# Minibinder variants against a galactitol PTS subunit IIB

The target was the PTS system galactitol-specific transporter subunit IIB from Bacillota.

Target sequence: MKNKVVVATGTSHHKTEFAVDFIKDYCKKRKIDAEVKGVNVYEADFNALDPTVIVLIGPNNIKVNRPVVLGTAFVTKIGMEEVCEKIIGYLTK

Starting binder sequence: SNDAKIDRLMDKLEDILEKIIKKIYNKVKAKGGKGIVKRAAKLIEKTVQSLMARGYRILVKIFN

Folding the sequences together gives this model.
Amino acid sequence: MKNKVVVATGTSHHKTEFAVDFIKDYCKKRKIDAEVKGVNVYEADFNALDPTVIVLIGPNNIKVNRPVVLGTAFVTKIGMEEVCEKIIGYLTK
Amino acid sequence: SNDAKIDRLMDKLEDILEKIIKKIYNKVKAKGGKGIVKRAAKLIEKTVQSLMARGYRILVKIFN
């Protein structure tokens, strides 16, 4: 069973990789088995990706039928743990 | 390419936002109680999201 986190960004590759790595590490510490992948928000096919939850960094909104969590904390480094707990909340529903 | 230039400029914007926002947040933490700090964190989230979205749109218009 895949718990898939898609980090959908309109931000730099460097910041996208940071967010992906932080979420992976946090999930490991919490014993949650999750696949975490970064994608360009403007080019992504969310139907094909079929994520459990989307972490949105950069754009104000996207139109999808999946849960969306704002990931600006991964840019500011403020409140990253709270965002990760929101993400895990969707993975464990 | 233009995508690489946009990527580099967004990275610089994001580094600047981190530095400025951390200074503001640290001042709020020094003065505020838990409720005010939590409200500041949420306002920071909204503000940074808006600035990044606007910054990206501006850069795309410049290079496309």

All structures and binding outcomes below were computed predictions, and none was measured at the bench.

## 1. I21A/A53N

The double change I21A/A53N was predicted to strengthen binding. In the binder's first helix, Ala21 still rested against target Thr76, as the larger isoleucine had. In the second helix, Ala53 had packed against target Pro59, whereas Asn53 lightly brushed Tyr42, Gly58, Pro59 and Asn60. An amide may suit the backbone of these loops, but neither change was tested alone. Both were carried forward as the new baseline.

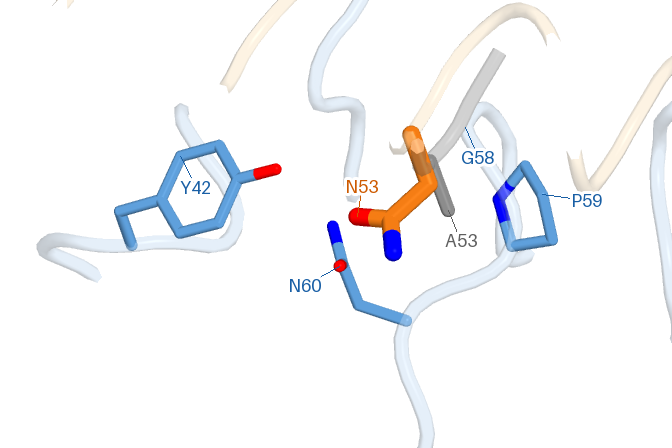
A53N beside target Tyr42, Gly58, Pro59 and Asn60, with the old side chain in gray, the new one in orange and the target's residues in blue. In every panel, a dashed line is a polar contact in that particular model; the discussion ignores those that don't recur across predictions.

## 2. D11N/K22Y

With D11N/K22Y, both in the first helix, the modelled interaction got weaker. Asn11 kept the aspartate's hydrogen bond to target Ser12 but lost its salt bridge and backbone hydrogen bond to Lys15. Lys22 had lain against target Lys77, while Tyr22 only grazed Ile78. Binder Glu18 picked up a salt bridge to target Lys15, which evidently did not compensate. Either change could have been responsible, and neither was kept.

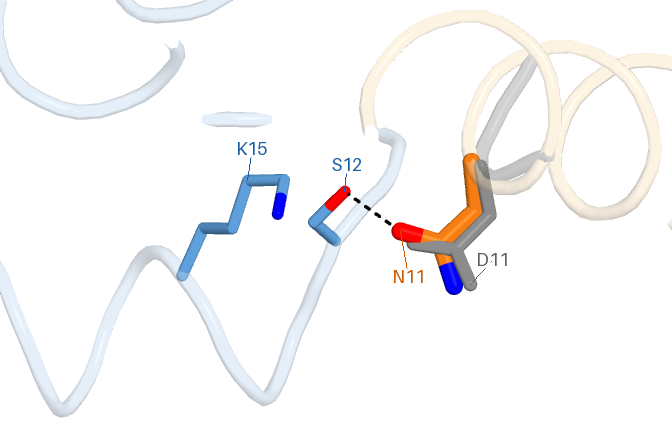
D11N near target Ser12 and Lys15, with the old binder laid onto the new pose.

## 3. E18W

E18W underperformed the baseline in silico by a wide margin. Glu18, in the first helix, had packed against target Thr76 and Lys77 and formed a salt bridge with the lysine. Tryptophan touched the same residues but could not pair with the charge. Binder Lys22 also lost contact with target Lys77, and binder Tyr56 with target Tyr42. The missing carboxylate and the added bulk probably both contributed.

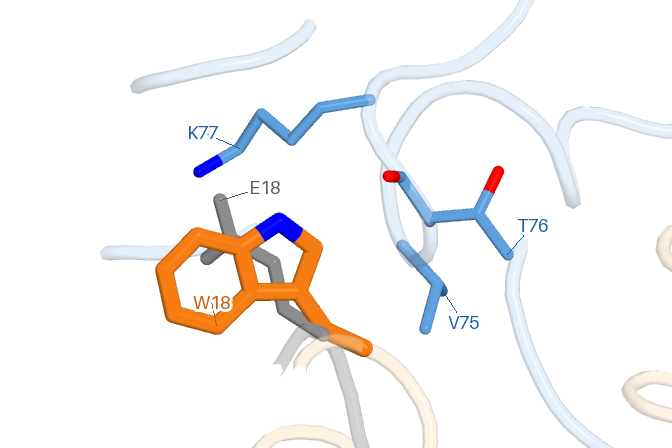
E18W with target Val75, Thr76 and Lys77.

## 4. D11Y

The D11Y mutant was inferior by the score. Tyrosine lay against target His14 and Lys15, replacing the aspartate's hydrogen bonds to Ser12 and Lys15 and its salt bridge to that lysine. An aromatic ring seemed a poor match for this polar patch.

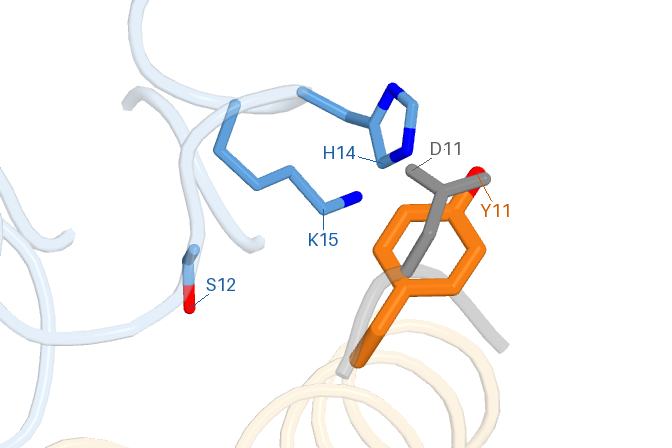
D11Y alongside target Ser12, His14 and Lys15.

## 5. D11S/E18W

D11S/E18W was predicted to diminish binding sharply. It removed the carboxylates that had paired with target Lys15 and Lys77. The binder could not be placed reliably, so its new contacts were unknown. E18W had already been very costly alone, which left the serine's share unclear.

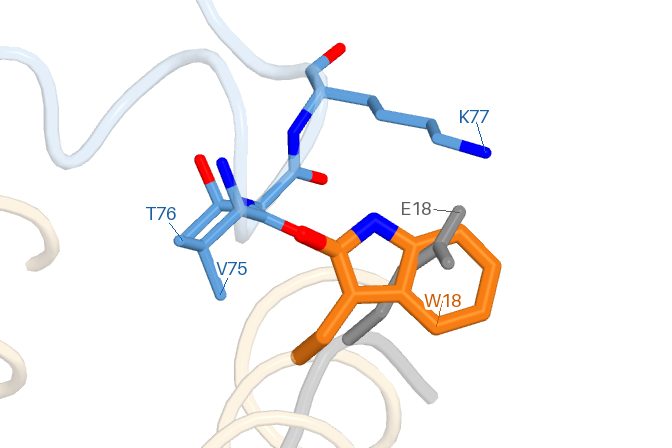
The E18W change of this mutant, with target Val75, Thr76 and Lys77.

## 6. E18D/M52N

The modelled interaction became much weaker with E18D/M52N. In the baseline, Glu18 reached target Lys77, and Met52 in the second helix sat against target Gly58 and Val75. The mutant gave no trustworthy binding geometry. Aspartate keeps the charge but shortens the reach, and asparagine gives up methionine's long nonpolar surface, so either might have mattered.

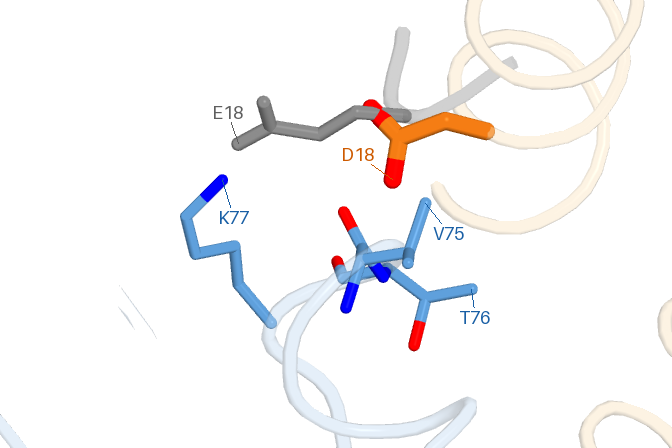
E18D next to target Val75, Thr76 and Lys77.

## 7. M10T

M10T was predicted to weaken binding. Met10, in the first helix, had only skimmed target Gly10 and Ser12, whereas threonine settled against Thr11. Meanwhile, binder Glu14 lost its packing with that same Thr11, and binder Met52 with target Gly58. The branched side chain may have gained its contact at the expense of more useful ones.

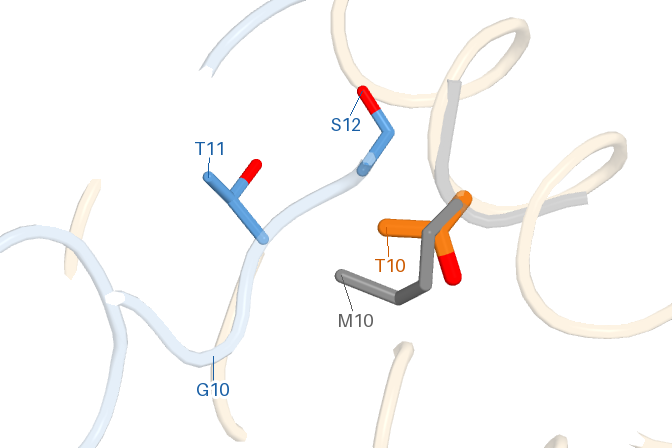
M10T with target Gly10, Thr11 and Ser12.

## 8. E18I

By the score, E18I was far inferior to the baseline. Isoleucine could not reproduce the glutamate's salt bridge to target Lys77, and the predicted complex was too uncertain to read contacts from. Because isoleucine is much smaller than tryptophan, excess bulk alone seemed unlikely to explain the losses at this position.

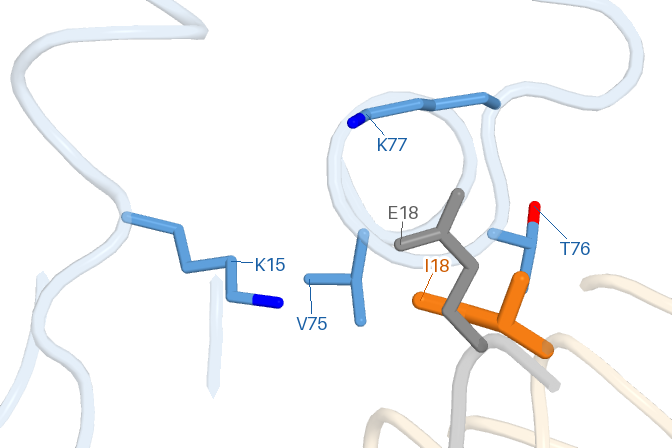
E18I among target Lys15, Val75, Thr76 and Lys77.

## 9. K22A

The K22A mutant underperformed in silico. Lys22 had leaned on target Lys77, but alanine made no lasting contact with the target, and binder Met52 also came away from target Gly58. Despite the like charges, the lysine's long hydrocarbon stem probably supplied useful packing.

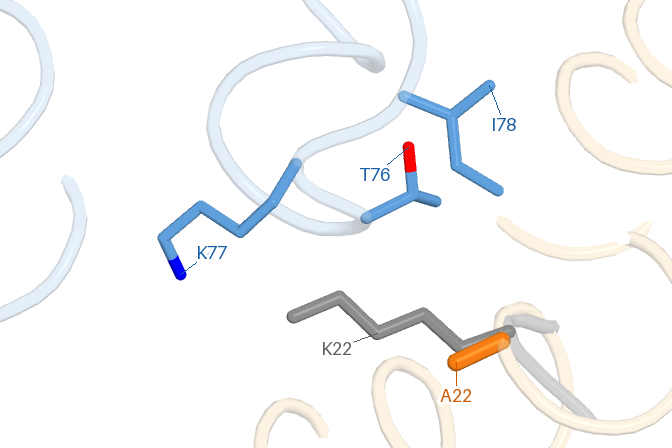
K22A near target Thr76, Lys77 and Ile78.

## 10. E18Y

E18Y was predicted to diminish binding, though less severely than E18W or E18I. Tyrosine kept the packing against target Thr76 and Lys77 without the salt bridge. Binder Asp7 gained contact with target Tyr42, but binder Asp11, Glu14 and Lys22 lost packing with target Ser12, Thr11 and Lys77, respectively. Filling this site again seemed insufficient without the negative charge.

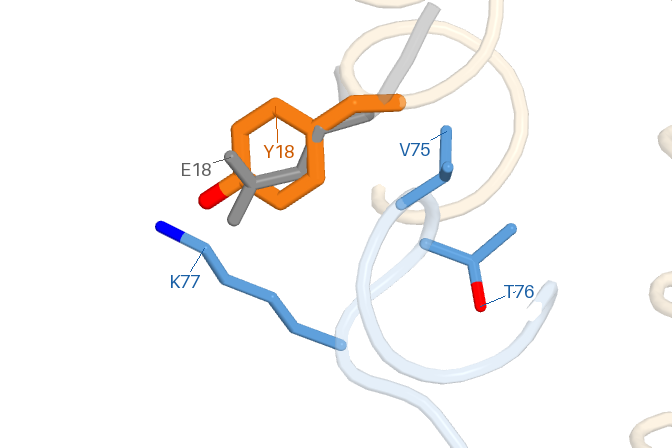
E18Y beside target Val75, Thr76 and Lys77.

## 11. E14H

E14H made the modelled interaction far weaker. Glu14, in the first helix, had hydrogen-bonded to target Thr11 and Ser12, including the Ser12 backbone. Histidine still touched target Lys15 and Val75 but made none of those bonds. Binder Asp11 also lost its salt bridge to Lys15, and binder Met52 its contact with target Gly58. A carboxylate probably suited this loop because it can accept hydrogen bonds from hydroxyl and backbone groups at once.

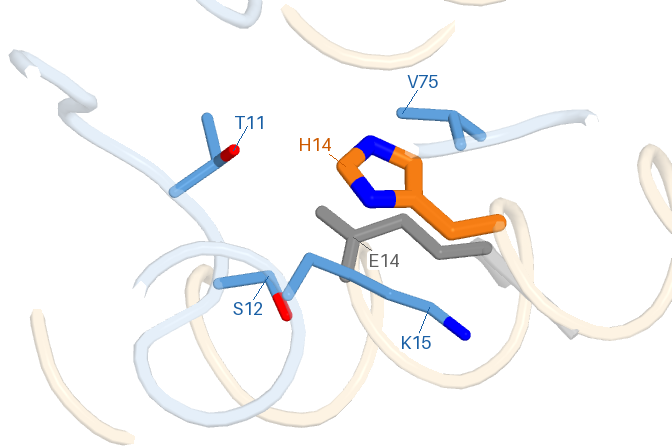
E14H with target Thr11, Ser12, Lys15 and Val75.

## 12. E14R/E18K

The double charge reversal E14R/E18K underperformed heavily in silico. No dependable arrangement of the complex emerged. The glutamates had sat against target Lys15 and Lys77, so positive replacements plausibly turned attraction into repulsion, although their separate effects could not be told apart.

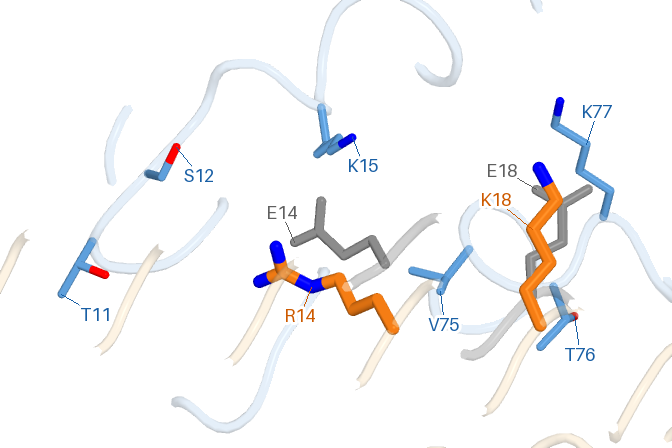
E14R/E18K with target Thr11, Ser12, Lys15, Val75, Thr76 and Lys77.

## 13. D15W/N53S

D15W/N53S was predicted to weaken binding. Asp15, in the first helix, had formed a salt bridge with target Lys15, whereas tryptophan found no stable partner. Ser53 remained in faint contact with target Gly58, Pro59 and Asn60 but no longer reached Tyr42. Binder Glu18 took over from Asp11 in pairing with target Lys15, and binder Lys22 lost contact with target Lys77. Reduced charge pairing was a possible cause, but the changes were not separated.

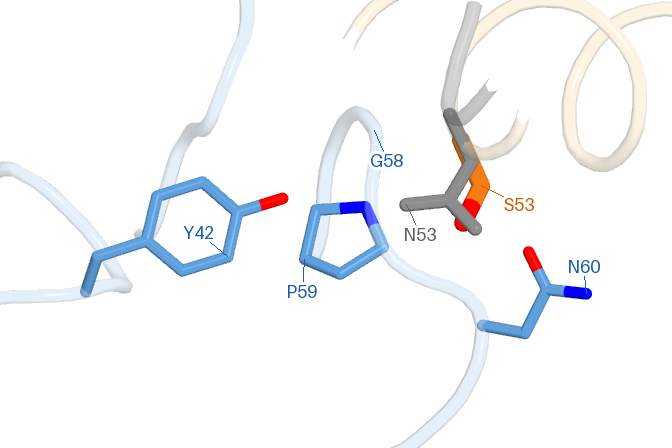
N53S near target Tyr42, Gly58, Pro59 and Asn60.

## 14. D15E

D15E left predicted binding essentially unchanged and was not adopted. The longer glutamate only grazed target Lys15, with which the aspartate had formed a salt bridge. That particular bridge therefore appeared dispensable, at least while the position stayed acidic.

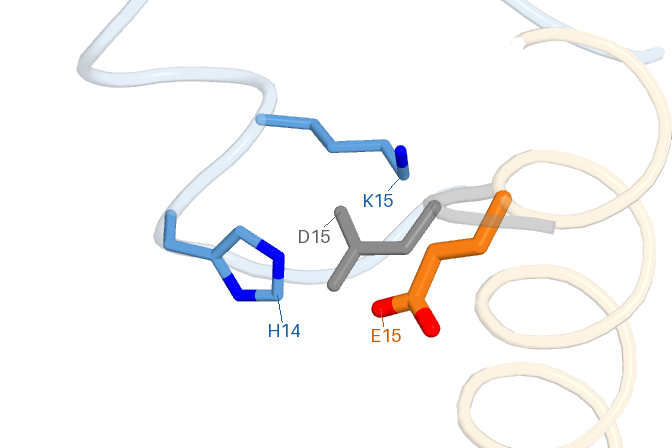
D15E beside target His14 and Lys15.

## 15. D11K

The D11K mutant was on a par with the baseline by the score, and Asp11 was retained. Lysine made only marginal contact with target Ser12 and lost the aspartate's bonds to Ser12 and Lys15. The charge of binder Lys22 also came close to that of target Lys77. These contacts did not explain the neutral result, which argued against blaming the earlier losses at position 11 simply on a missing salt bridge.

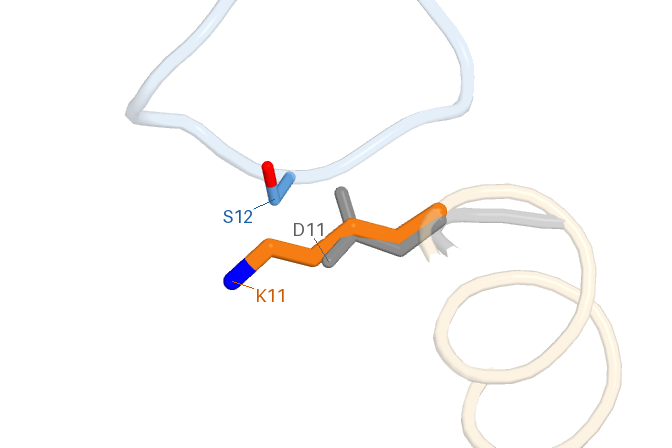
D11K near target Ser12, with the old binder superimposed on the new pose.

## 16. E45N

E45N was predicted to boost binding. Glu45, in the second helix, had hardly reached target Leu70 and Thr72. Asparagine packed against Thr72 and hydrogen-bonded to Thr76 and the backbone of Ile78. Unlike a carboxylate, its amide can donate as well as accept hydrogen bonds, which probably suited this site. Binder Asp11, Glu14 and Tyr56 lost packing with target Ser12, Thr11 and Tyr42, respectively, yet the balance was favorable. E45N joined I21A/A53N in the baseline.

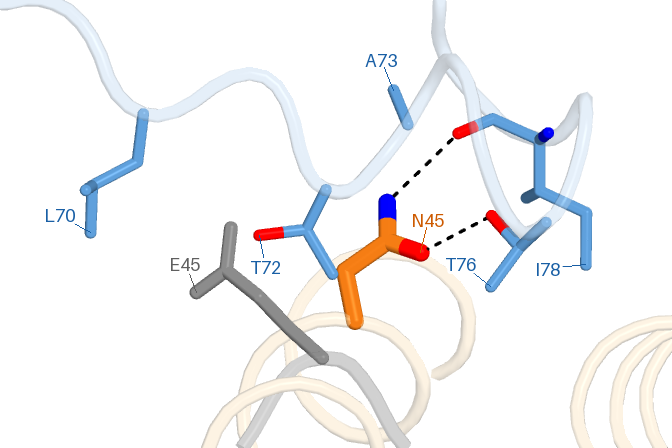
E45N with target Leu70, Thr72, Ala73, Thr76 and Ile78.

## 17. V48H

With V48H, the modelled interaction got much weaker. Val48, in the second helix, had nestled against target Thr72 and Thr76, and histidine touched Val75 as well. Binder Lys38 gained a salt bridge to target Glu82, and binder Asn45 a contact with target Ala73. In the first helix, however, Met10 came off target Pro59, Asp11 lost its salt bridge to target Lys15, and Glu18 left target Thr76. The larger, more polar ring may have wedged that helix out of position.

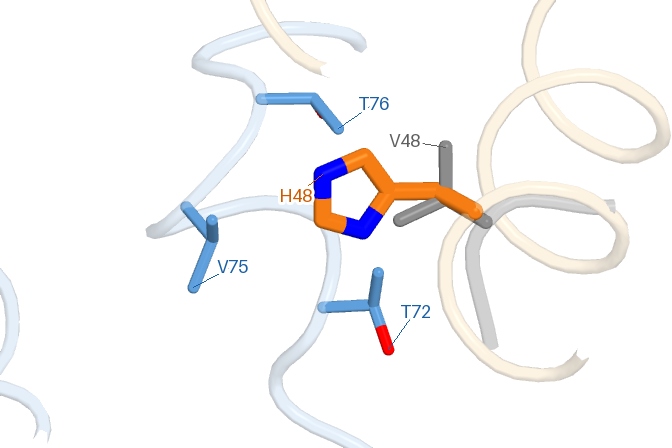
V48H against target Thr72, Val75 and Thr76.

## 18. D3Q

D3Q outperformed the baseline in silico. Asp3, near the start of the first helix, had made no consistent contact with the target, whereas glutamine packed against target Tyr42. A longer, neutral side chain was probably better able to reach the aromatic ring and lie along it. The change was added to the baseline.

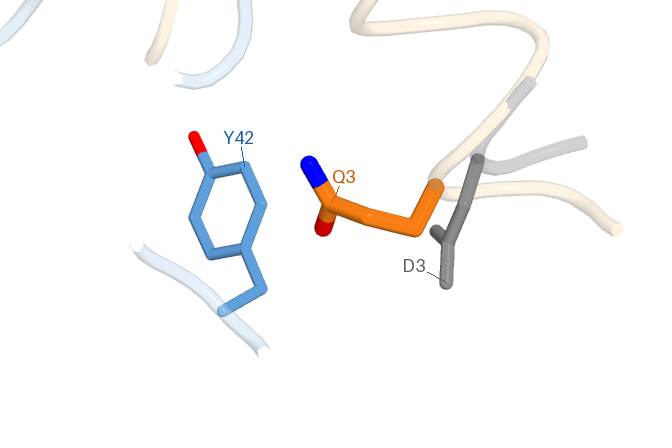
D3Q beside target Tyr42.

## 19. I44L

I44L made no appreciable difference to the modelled interaction. At this second-helix position, isoleucine and leucine alike merely brushed target Ile78, so the branching of the side chain seemed to matter little. Binder Tyr56 lost contact with target Asn61 at no evident cost. Ile44 stayed.

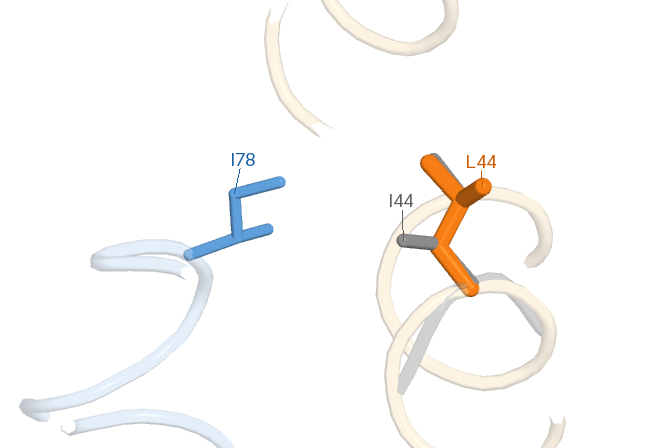
I44L near target Ile78.

## What the predictions favored

The best design was mutant 18, which carried D3Q/I21A/E45N/A53N. It was far superior to the starting binder by the score, and its interface was predicted with confidence.

Final binder sequence: SNQAKIDRLMDKLEDILEKIAKKIYNKVKAKGGKGIVKRAAKLINKTVQSLMNRGYRILVKIFN

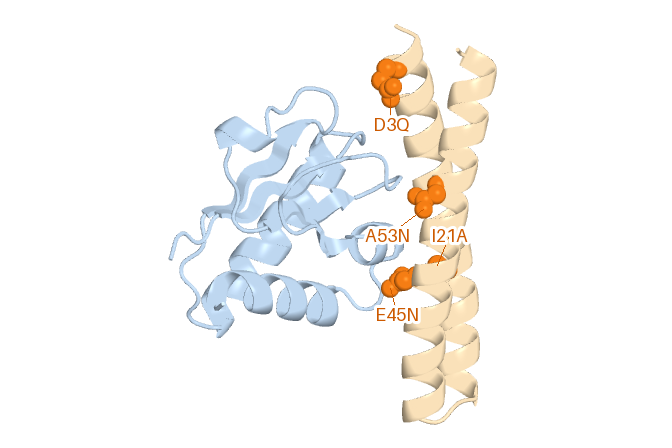
The whole final complex, with the target in pale blue, the binder in pale orange and the side chains that differ from the start as orange spheres.

On the first helix, the predictions most clearly favored glutamate at positions 14 and 18. In the final model, Glu14 paired with target Lys15 and packed against Val75, although its earlier hydrogen bonds to Thr11 and Ser12 were no longer seen. Glu18 paired with target Lys77 and rested on Thr76. Long side chains were preferred at Met10 and Lys22, which met target Pro59 and Lys77, as was a neutral glutamine at position 3, facing target Tyr42. Alanine sufficed at position 21. Asp11 and Asp15 also paired with target Lys15, but each bridge could be lost without a predicted penalty.

On the second helix, the predictions favored a short amide at position 45, bonded to target Thr76 and the Ile78 backbone, and a compact nonpolar valine at position 48. Met52 covered target Gly58 and Val75, and Asn53 bonded to the backbone of target Asn60, though neither position was varied alone. Gln49, never varied, hydrogen-bonded to target Thr72 and the Gly58 backbone.

The changes to avoid, according to the predictions, were replacing either key glutamate, shortening residue 10 or 22, and placing tyrosine at position 11 or histidine at position 48. Overall, they favored a binder with acidic side chains reaching the target's lysines, amides beside its loops, and a small hydrophobic residue against its Thr72 and Thr76.